# Editing an antibody against a DUF1858 protein

The target is a DUF1858 domain-containing protein from Katanobacteria.

Target sequence: MKKKPFVKITKDVNLADLVFKYPDVAEVLLDYGLHCVSCIASGFDTLGIGAKMHGMSDSEIDEMMGRVNEFIEYGE

Starting antibody Fv, numbered sequentially along each chain: VH: EVQLVESGGDLVKPGGSLKLSCAASGFTSDYDLMSWVRQTPDKRLEWVATIDDSGSSIYYPDTVKGRFTISRDNAKNTLYLQMSSLKSEDTAMYYCTRLGDSPIVPILAMEYWGQGTSVTVSS VL: NIMMTQSPSSLAVSAGEKVTMNCKSSQSLLNDYRGKYVLAWYQQKPGQSPKLLIYWASTRYSGVPDRFTGSGSGTDFTLTISSVQTEDLAVYYCHQGASFPSITFGGGTKLEIK

In silico complex, binder last:
Amino acid sequence: MKKKPFVKITKDVNLADLVFKYPDVAEVLLDYGLHCVSCIASGFDTLGIGAKMHGMSDSEIDEMMGRVNEFIEYGE
Amino acid sequence: EVQLVESGGDLVKPGGSLKLSCAASGFTSDYDLMSWVRQTPDKRLEWVATIDDSGSSIYYPDTVKGRFTISRDNAKNTLYLQMSSLKSEDTAMYYCTRLGDSPIVPILAMEYWGQGTSVTVSS
Amino acid sequence: NIMMTQSPSSLAVSAGEKVTMNCKSSQSLLNDYRGKYVLAWYQQKPGQSPKLLIYWASTRYSGVPDRFTGSGSGTDFTLTISSVQTEDLAVYYCHQGASFPSITFGGGTKLEIK
Repeated sequence: MKKKPFVKITKDVNLADLVFKYPDVAEVLLDYGLHCVSCIASGFDTLGIGAKMHGMSDSEIDEMMGRVNEFIEYGE
Repeated sequence: EVQLVESGGDLVKPGGSLKLSCAASGFTSDYDLMSWVRQTPDKRLEWVATIDDSGSSIYYPDTVKGRFTISRDNAKNTLYLQMSSLKSEDTAMYYCTRLGDSPIVPILAMEYWGQGTSVTVSS
Repeated sequence: NIMMTQSPSSLAVSAGEKVTMNCKSSQSLLNDYRGKYVLAWYQQKPGQSPKLLIYWASTRYSGVPDRFTGSGSGTDFTLTISSVQTEDLAVYYCHQGASFPSITFGGGTKLEIK
């Protein structure tokens, strides 16, 4: 299963763009209590800001980013 | 240790422009949020602008939107506030602040404050 | 926008007395993820910049003496100084971060020592 060249997703990714390109990432975010529709509706620009304002620590955000990138890398 | 030092405050006429700087040191996190907060002569504190660590997210209240621009130069560890179309209401002490960060527990409050730089807008 | 109202605007007490000051928000400051309120208190001594005293409504910042206690929930919050010291002369501000990026401060309570 060959996918497009993978560039790691950082916390600075636009949240709406991320979910549009990788819709199933929304399930990974939900494991952290991030409801993508609510975050987008609240006007948060990036995944990192949404997570921080949701109350996640820096280490929790780092863990979440690791899971997001792992999910995308495996082509799902 | 985080240190914040503001500079660039001055006396300017209405309609004028001014650029404030904040030299920052001791950054320990990639998730920092930096802000400008001003204190008006009546001692009220007002939020002015916020920028994230990468500059990807920038926020302003309506009172300054379109007149003020926050920016940062991470190579120089410096935060800026470009102010234009200045009004007498912009007279204040301008503080550079940083949201508290912790790898374990978020603070979600302004943990660090500079000593301020004074801006006076007067004819 | 969340409005923050502080009371009283000023008060004067003798050293050793108990002081209570209040902060009220127009909306709940609850953060659902942490189950705590995004409310902070700052102390600004004459000629100084503000300093963080309390965050998450009731957590003392590092180095803050035990005589400072934050309490409250929902929309109603209190800063209590159990035995005021002369160095506590300051203006105290509350601050909400629950509706970030919108940041709102109360108008301040000025504490004077007789």

All structures and binding outcomes here are computed predictions, not measurements.

## 1. Heavy-chain Y31L and light-chain R34P

Heavy-chain Tyr31 lies against target Lys11, Asp58, Ile61 and Asp62, hydrogen bonding to the last. Light-chain Arg34 forms a salt bridge with target Glu60 and a hydrogen bond to the Gly55 backbone. What happens when they become leucine and proline?

The variant is predicted to be severely damaging, and no reliable pose emerges. Both edits remove polar contacts, and proline may also distort the light-chain loop, but their effects cannot be separated.

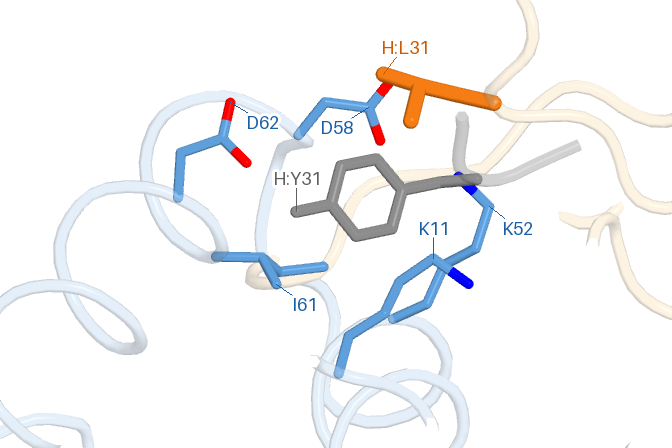
Heavy-chain Y31L near target Lys11, Asp58, Ile61 and Asp62, with the old side chain gray, the new one orange and target residues blue. Only one of the repeated predictions is pictured each time, with dashes for its possible hydrogen bonds; the text goes by what most predictions agree on, which may be fewer bonds.

## 2. Heavy-chain G100W

Heavy-chain Gly100, in CDR-H3, makes no lasting contact with the target. How does tryptophan fare here?

This edit is predicted to be severely damaging. With no dependable pose, we can only infer why: the loop may lack room for the large ring, or need a backbone shape that favors glycine.

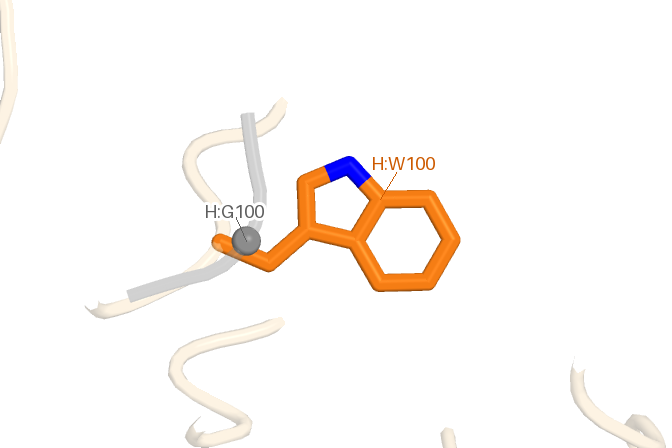
Heavy-chain G100W laid onto the earlier pose, with no target residue near enough to draw.

## 3. Heavy-chain L99G and P106G

In the same loop, Leu99 grazes target Lys52 and Met53, while Pro106 rests on target Gly55, Met56 and Ser57. What follows when both become glycine?

Together the edits are predicted to be severely damaging, and the antibody cannot be placed with confidence. Two glycines may leave CDR-H3 too flexible and too sparsely packed, though either could be responsible alone.

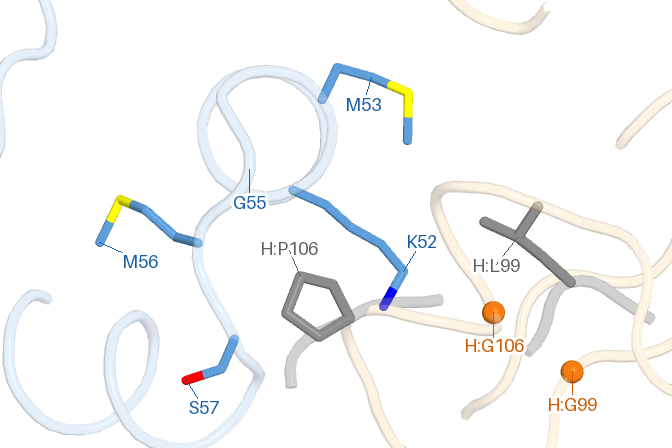
Heavy-chain L99G and P106G on the earlier pose, with target Lys52, Met53, Gly55, Met56 and Ser57.

## 4. Heavy-chain S57R

Ser57 of CDR-H2 brushes target Asp45, Thr46 and Ile49. Does arginine suit that neighborhood?

It is predicted to be damaging, and the pose is uncertain. Arginine could in principle pair with target Asp45, but its long side chain may not fit where serine does.

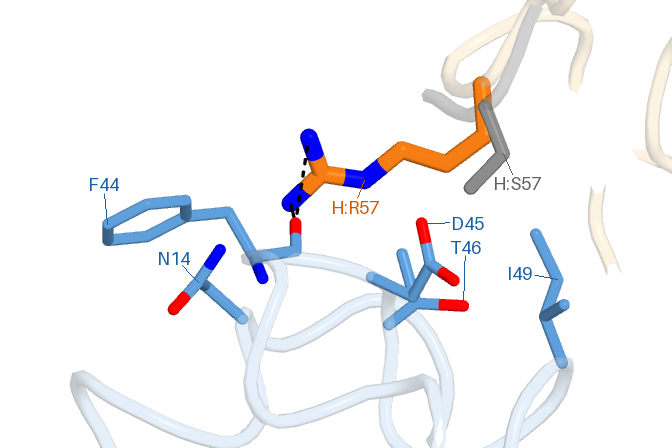
Heavy-chain S57R with target Asn14, Phe44, Asp45, Thr46 and Ile49.

## 5. Heavy-chain Y31D and D53S

Heavy-chain Tyr31 spans target Lys11, Asp58, Ile61 and Asp62. Asp53 of CDR-H2 forms a salt bridge with target Lys11 but sits near the like-charged Asp12. What comes of moving the negative charge from position 53 to 31?

The pair is predicted to be tolerated, with no clear change, so the starting design remains the best design so far. The new Asp31 touches target Lys11 but lies near Asp58, and Ser53 only skims target Asp12. Heavy-chain Ser54 also loses its hydrogen bond to that aspartate. Relief of one repulsion may be offset by the arrival of another.

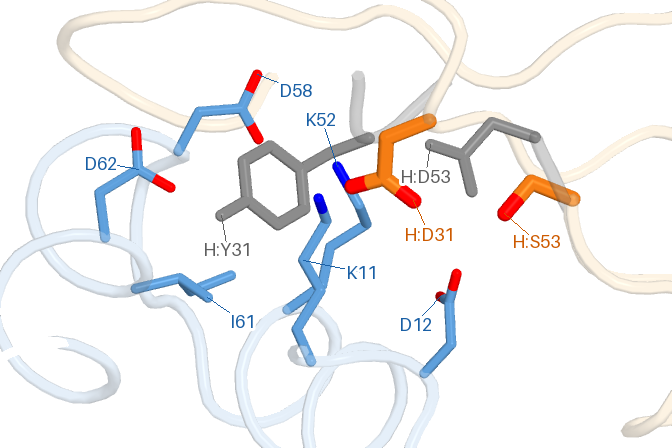
Heavy-chain Y31D and D53S with target Lys11, Asp12, Asp58 and Asp62.

## 6. Light-chain Y33R

Tyr33 of CDR-L1 contacts target His54, Gly55, Met56 and Glu60, with a hydrogen bond to the glutamate. What does arginine do in its place?

The edit is predicted to be advantageous and is carried forward. Arg33 forms a salt bridge with target Glu60, hydrogen bonds to the backbone of target Tyr32, and still lies against His54 and Met56. Light-chain Asn31 shifts its hydrogen bond from the target's His54 backbone to that of Met53. Arginine probably helps by adding a complementary charge while its long stem preserves much of the packing.

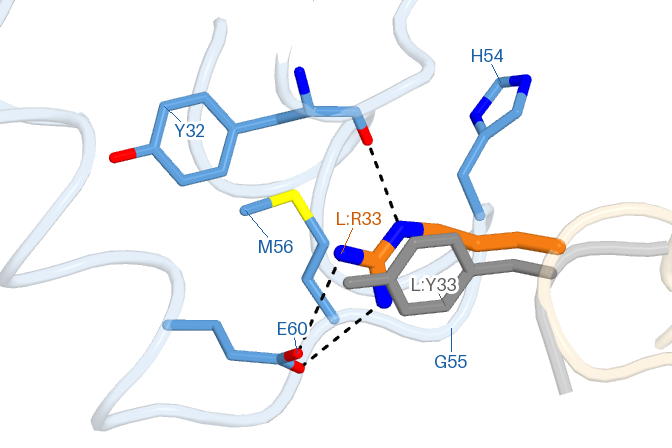
Light-chain Y33R with target Tyr32, His54, Gly55, Met56 and Glu60.

## 7. Heavy-chain D30Q and D52K

Asp30 of CDR-H1 has no stable target contact. Asp52 of CDR-H2 touches target Ile49 and lies near the negatively charged Asp12. How does the design respond to glutamine and lysine?

This combination is predicted to be severely damaging, yielding no trustworthy pose. Lysine offers the opposite charge to target Asp12, but might be too long for the space beside Ile49. This variant alone cannot assign the blame.

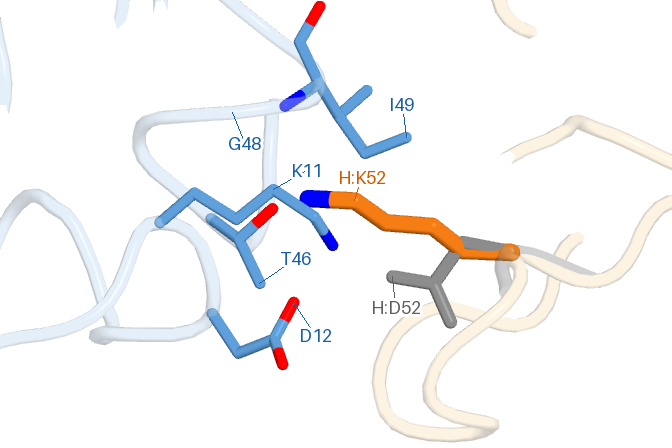
Heavy-chain D52K on the earlier pose, with target Lys11, Asp12, Thr46, Gly48 and Ile49.

## 8. Heavy-chain D30Q and P106N

Heavy-chain Asp30 still has no steady partner, and Pro106 rests on target Gly55, Met56 and Ser57. What if D30Q comes with asparagine at 106?

The variant is predicted to be advantageous, and both edits join the best design so far. Asn106 hydrogen bonds to the backbones of target Lys52 and Met56 while staying against Gly55 and Met56. Gln30 merely grazes target Asp58, to which heavy-chain Ser29 and the Pro103 backbone gain hydrogen bonds. Heavy-chain Asp101 also no longer lies close to that like charge.

An amide that engages exposed backbone is a plausible source of the gain, although neither edit is isolated. The result also points toward D52K as the trouble in variant 7.

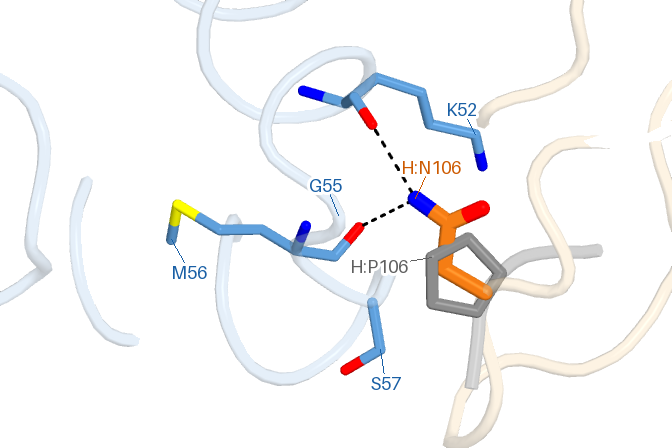
Heavy-chain P106N with target Lys52, Gly55, Met56 and Ser57.

## 9. Heavy-chain L99D and I104D

In CDR-H3, Leu99 now leans on target Lys52, and Ile104 lightly touches target Ser57 and Ser59. What happens when both hydrophobic residues become aspartate?

The double edit is predicted to be advantageous and is kept. Asp99 forms a salt bridge with target Lys52, and Asp104 hydrogen bonds to target Ser59. Heavy-chain Ser29 and Tyr59 lose contacts with target Asp58 and Asp45, respectively. Carboxylates seem to match the lysine and serine better than hydrocarbon does, but each edit's share is unknown.

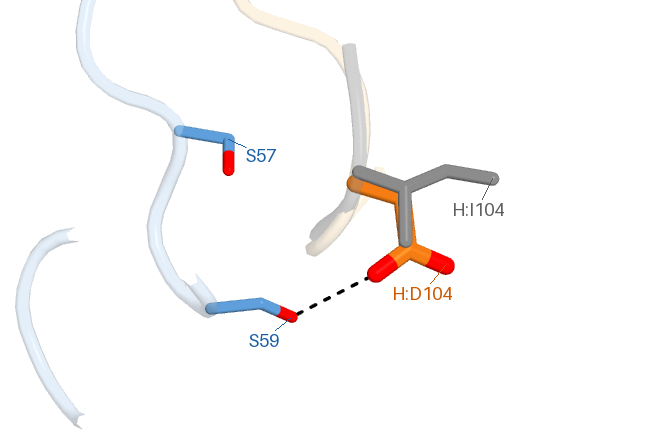
Heavy-chain I104D with target Ser57 and Ser59.

## 10. Heavy-chain Y59G and light-chain P101I

Heavy-chain Tyr59 skims target Gly43, Phe44, Asp45 and Ile49, while Pro101 of CDR-L3 just reaches target Ser42. Do glycine and isoleucine change the picture?

They are predicted to be tolerated, with no clear gain, and are not kept. Neither new residue holds a target contact, suggesting that the old glancing ones contribute little.

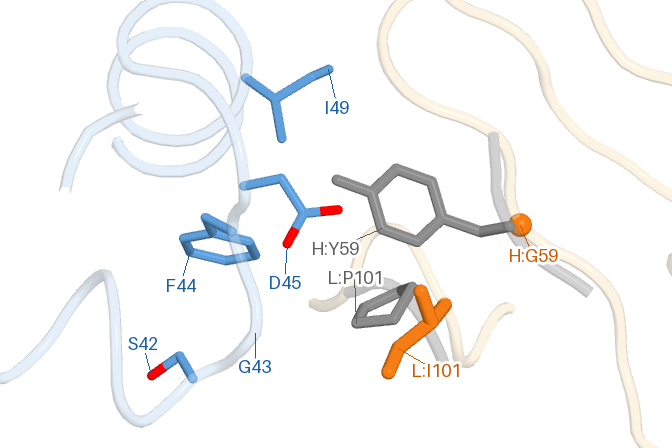
Heavy-chain Y59G and light-chain P101I with target Ser42, Gly43, Phe44, Asp45 and Ile49.

## 11. Heavy-chain N106S and light-chain R34K

Heavy-chain Asn106 hydrogen bonds to the target backbone at Lys52 and Met56. Light-chain Arg34 bonds to the target's Gly55 backbone and pairs with Glu60. Can serine and lysine stand in?

The swap is predicted to be tolerated, leaving the best design so far unchanged. Ser106 hydrogen bonds to the target's Gly55 backbone, while Lys34 touches Gly55 but loses both polar contacts. Heavy-chain Leu108 gains packing against target Lys52. Another small polar residue apparently serves at 106, and the salt bridge from 34 seems dispensable in this setting.

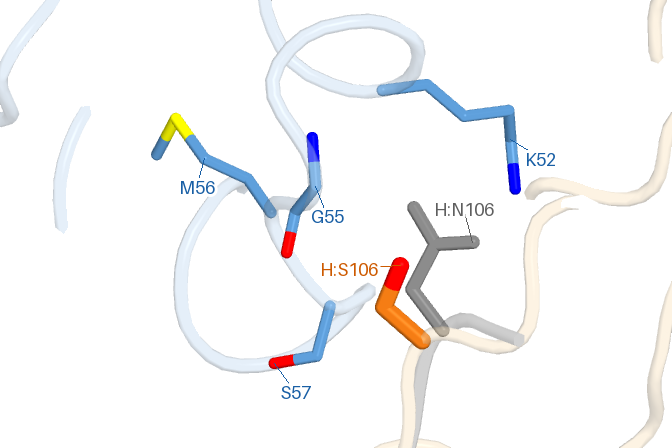
Heavy-chain N106S with target Lys52, Gly55, Met56 and Ser57.

## 12. Heavy-chain P103E

Pro103 of CDR-H3 hydrogen bonds through its backbone to target Asp58 and Ser59. What does glutamate bring?

It is predicted to be tolerated, makes little difference and is not adopted. Glu103 retains those bonds and adds one from its backbone to target Ser57. Because these contacts use the main chain, the side chain probably matters little.

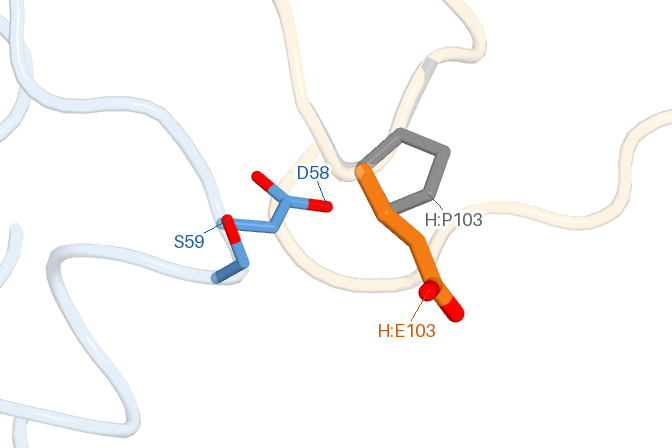
Heavy-chain P103E with target Asp58 and Ser59.

## 13. Heavy-chain Y31Q

Heavy-chain Tyr31 covers target Lys11, Asp58, Ile61 and Asp62, hydrogen bonding to Asp62 and, through its backbone, to Lys52. Can glutamine replace it?

Glutamine is predicted to be tolerated, though without a gain, so tyrosine stays. Gln31 touches fewer target residues but keeps Lys11, Asp58 and the hydrogen bond to Asp62. The aromatic ring appears less essential than its broad contact suggests.

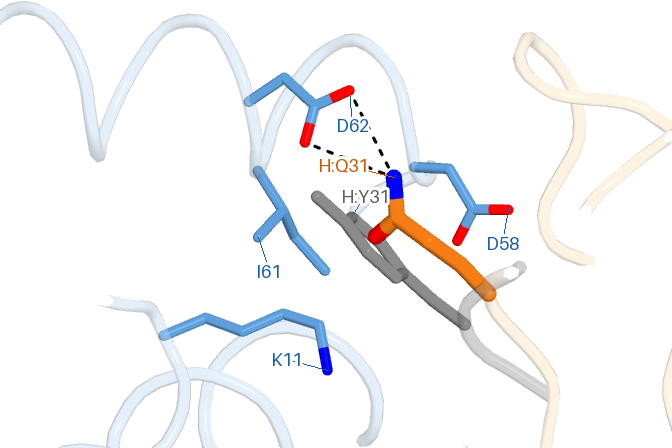
Heavy-chain Y31Q with target Lys11, Asp58, Ile61 and Asp62.

## 14. Heavy-chain S56G and D99G

Ser56 of CDR-H2 sits against target Asp12, and Asp99 of CDR-H3 pairs with target Lys52. What is the effect of glycine at both?

The result is predicted to be severely damaging, with no convincing pose. Losing the salt bridge or loosening CDR-H3 could explain it. Both variants carrying Gly99 fare badly, which casts suspicion on it, but each includes a second glycine edit.

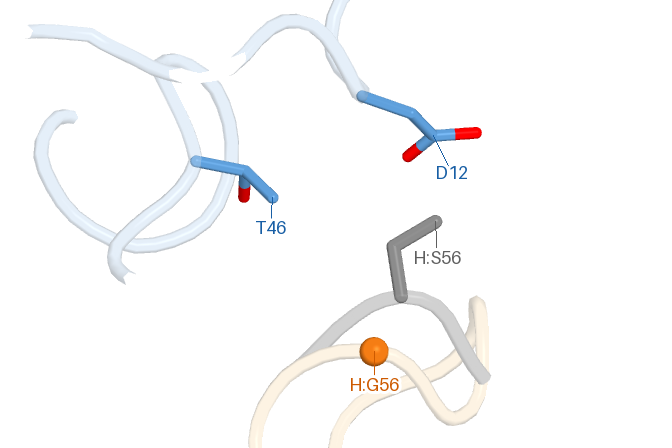
Heavy-chain S56G with target Asp12 and Thr46.

## 15. Heavy-chain P103G

Return to heavy-chain Pro103 and its backbone bonds with target Asp58 and Ser59. What if the most constrained residue becomes the most flexible?

Glycine is predicted to be tolerated, about level with proline, and is not carried forward. Position 103 loses steady contact, but neighboring Asp104 gains hydrogen bonds to target Ser57 and the Ser59 backbone, which may compensate.

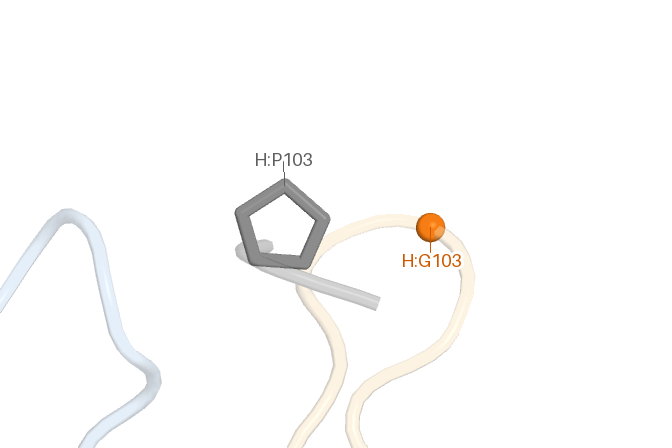
Heavy-chain P103G, with the old binder laid onto the new pose and no target residue near enough to draw.

## 16. Heavy-chain S102T

Ser102 of CDR-H3 makes only faint contact with target Asp58. Does threonine's extra methyl group matter?

The edit is predicted to be tolerated, with no appreciable change, and serine stays. Thr102 has no persistent target contact, and heavy-chain Pro103 loses one hydrogen bond to target Ser59. Position 102 probably contributes little directly.

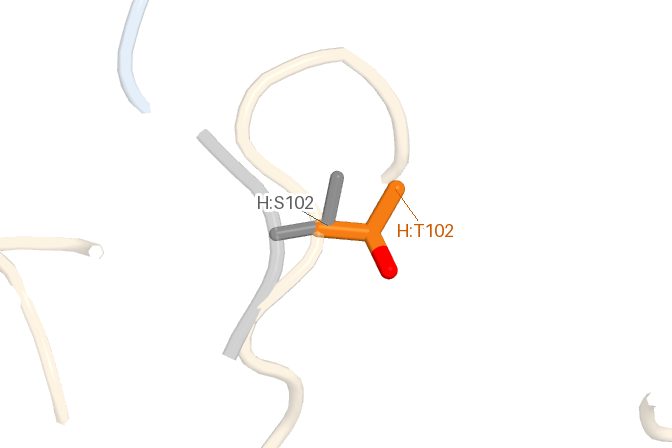
Heavy-chain S102T, with no target residue within drawing distance.

## 17. Heavy-chain Y31D and light-chain R33F

Heavy-chain Tyr31 contacts target Lys11, Lys52, Asp58, Ile61 and Asp62. Light-chain Arg33 pairs with target Glu60, bonds to the Tyr32 backbone and lies against His54 and Met56. How do aspartate and phenylalanine compare?

This variant is predicted to be damaging and is set aside. Phe33 packs broadly against target Tyr32, His54, Gly55, Met56 and Glu60 but makes neither polar contact, while Asp31 meets the like-charged target Asp58. Since Y31D is tolerated in variant 5, the loss of arginine is the likelier cause, although the backgrounds differ and repulsion may contribute.

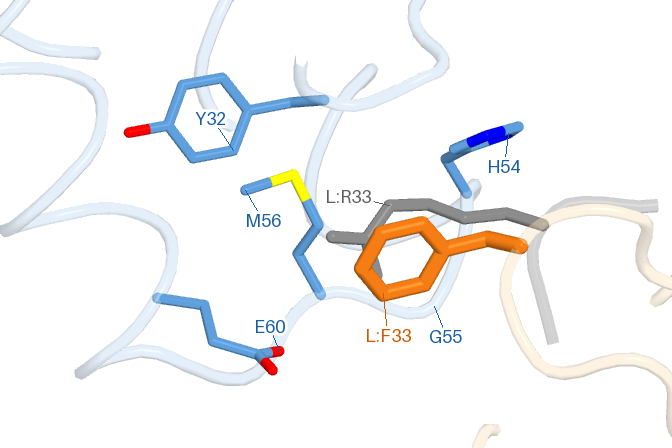
Light-chain R33F with target Tyr32, His54, Gly55, Met56 and Glu60.

## The final design

Variant 9 is the overall best, and its predicted binding is far better than that of the start, with a confidently modelled interface. It carries light-chain Y33R and heavy-chain D30Q, L99D, I104D and P106N.

Final sequence: VH: EVQLVESGGDLVKPGGSLKLSCAASGFTSQYDLMSWVRQTPDKRLEWVATIDDSGSSIYYPDTVKGRFTISRDNAKNTLYLQMSSLKSEDTAMYYCTRDGDSPDVNILAMEYWGQGTSVTVSS VL: NIMMTQSPSSLAVSAGEKVTMNCKSSQSLLNDRRGKYVLAWYQQKPGQSPKLLIYWASTRYSGVPDRFTGSGSGTDFTLTISSVQTEDLAVYYCHQGASFPSITFGGGTKLEIK

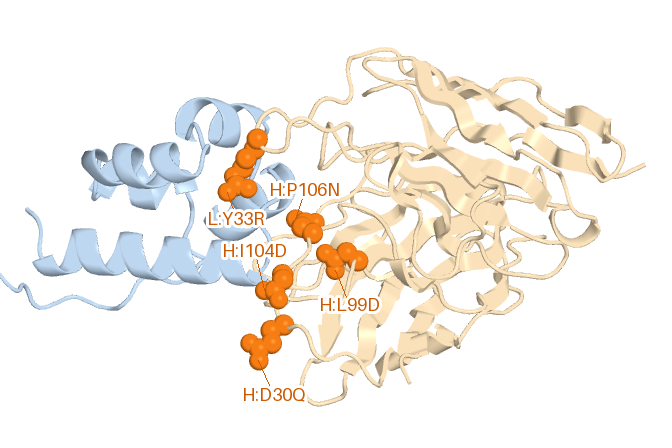
The whole final complex, with the target pale blue, the binder pale orange and side chains that differ from the start as orange spheres.

## What does this target want from a binder?

The predictions favor polar partners along the target's Lys52 to Glu60 stretch. The clearest case is arginine at light-chain 33, facing target Glu60, the only gain traced to a single edit. Paired edits support aspartate at heavy-chain 99 for target Lys52, aspartate at 104 for target Ser59, and a small hydrogen-bonding residue at 106 for the target backbone.

Around these, heavy-chain 31 reaches target Asp62 with either tyrosine or glutamine, and light-chain 34 accepts arginine or lysine. Light-chain Phe100 covers target Phe44, Ile49 and Met53, and heavy-chain Leu108 also meets Met53, though no edit tests either hydrophobic residue. Heavy-chain 59, 102 and 103 and light-chain 101 appear permissive.

The predictions disfavor tryptophan at heavy-chain 100 and arginine at heavy-chain 57, probably for their bulk. With less certainty, they argue against glycine at heavy-chain 99 or 106, lysine at heavy-chain 52, proline at light-chain 34 and phenylalanine at light-chain 33. A complementary charge seems to help only where the side chain has room and the loop keeps its shape.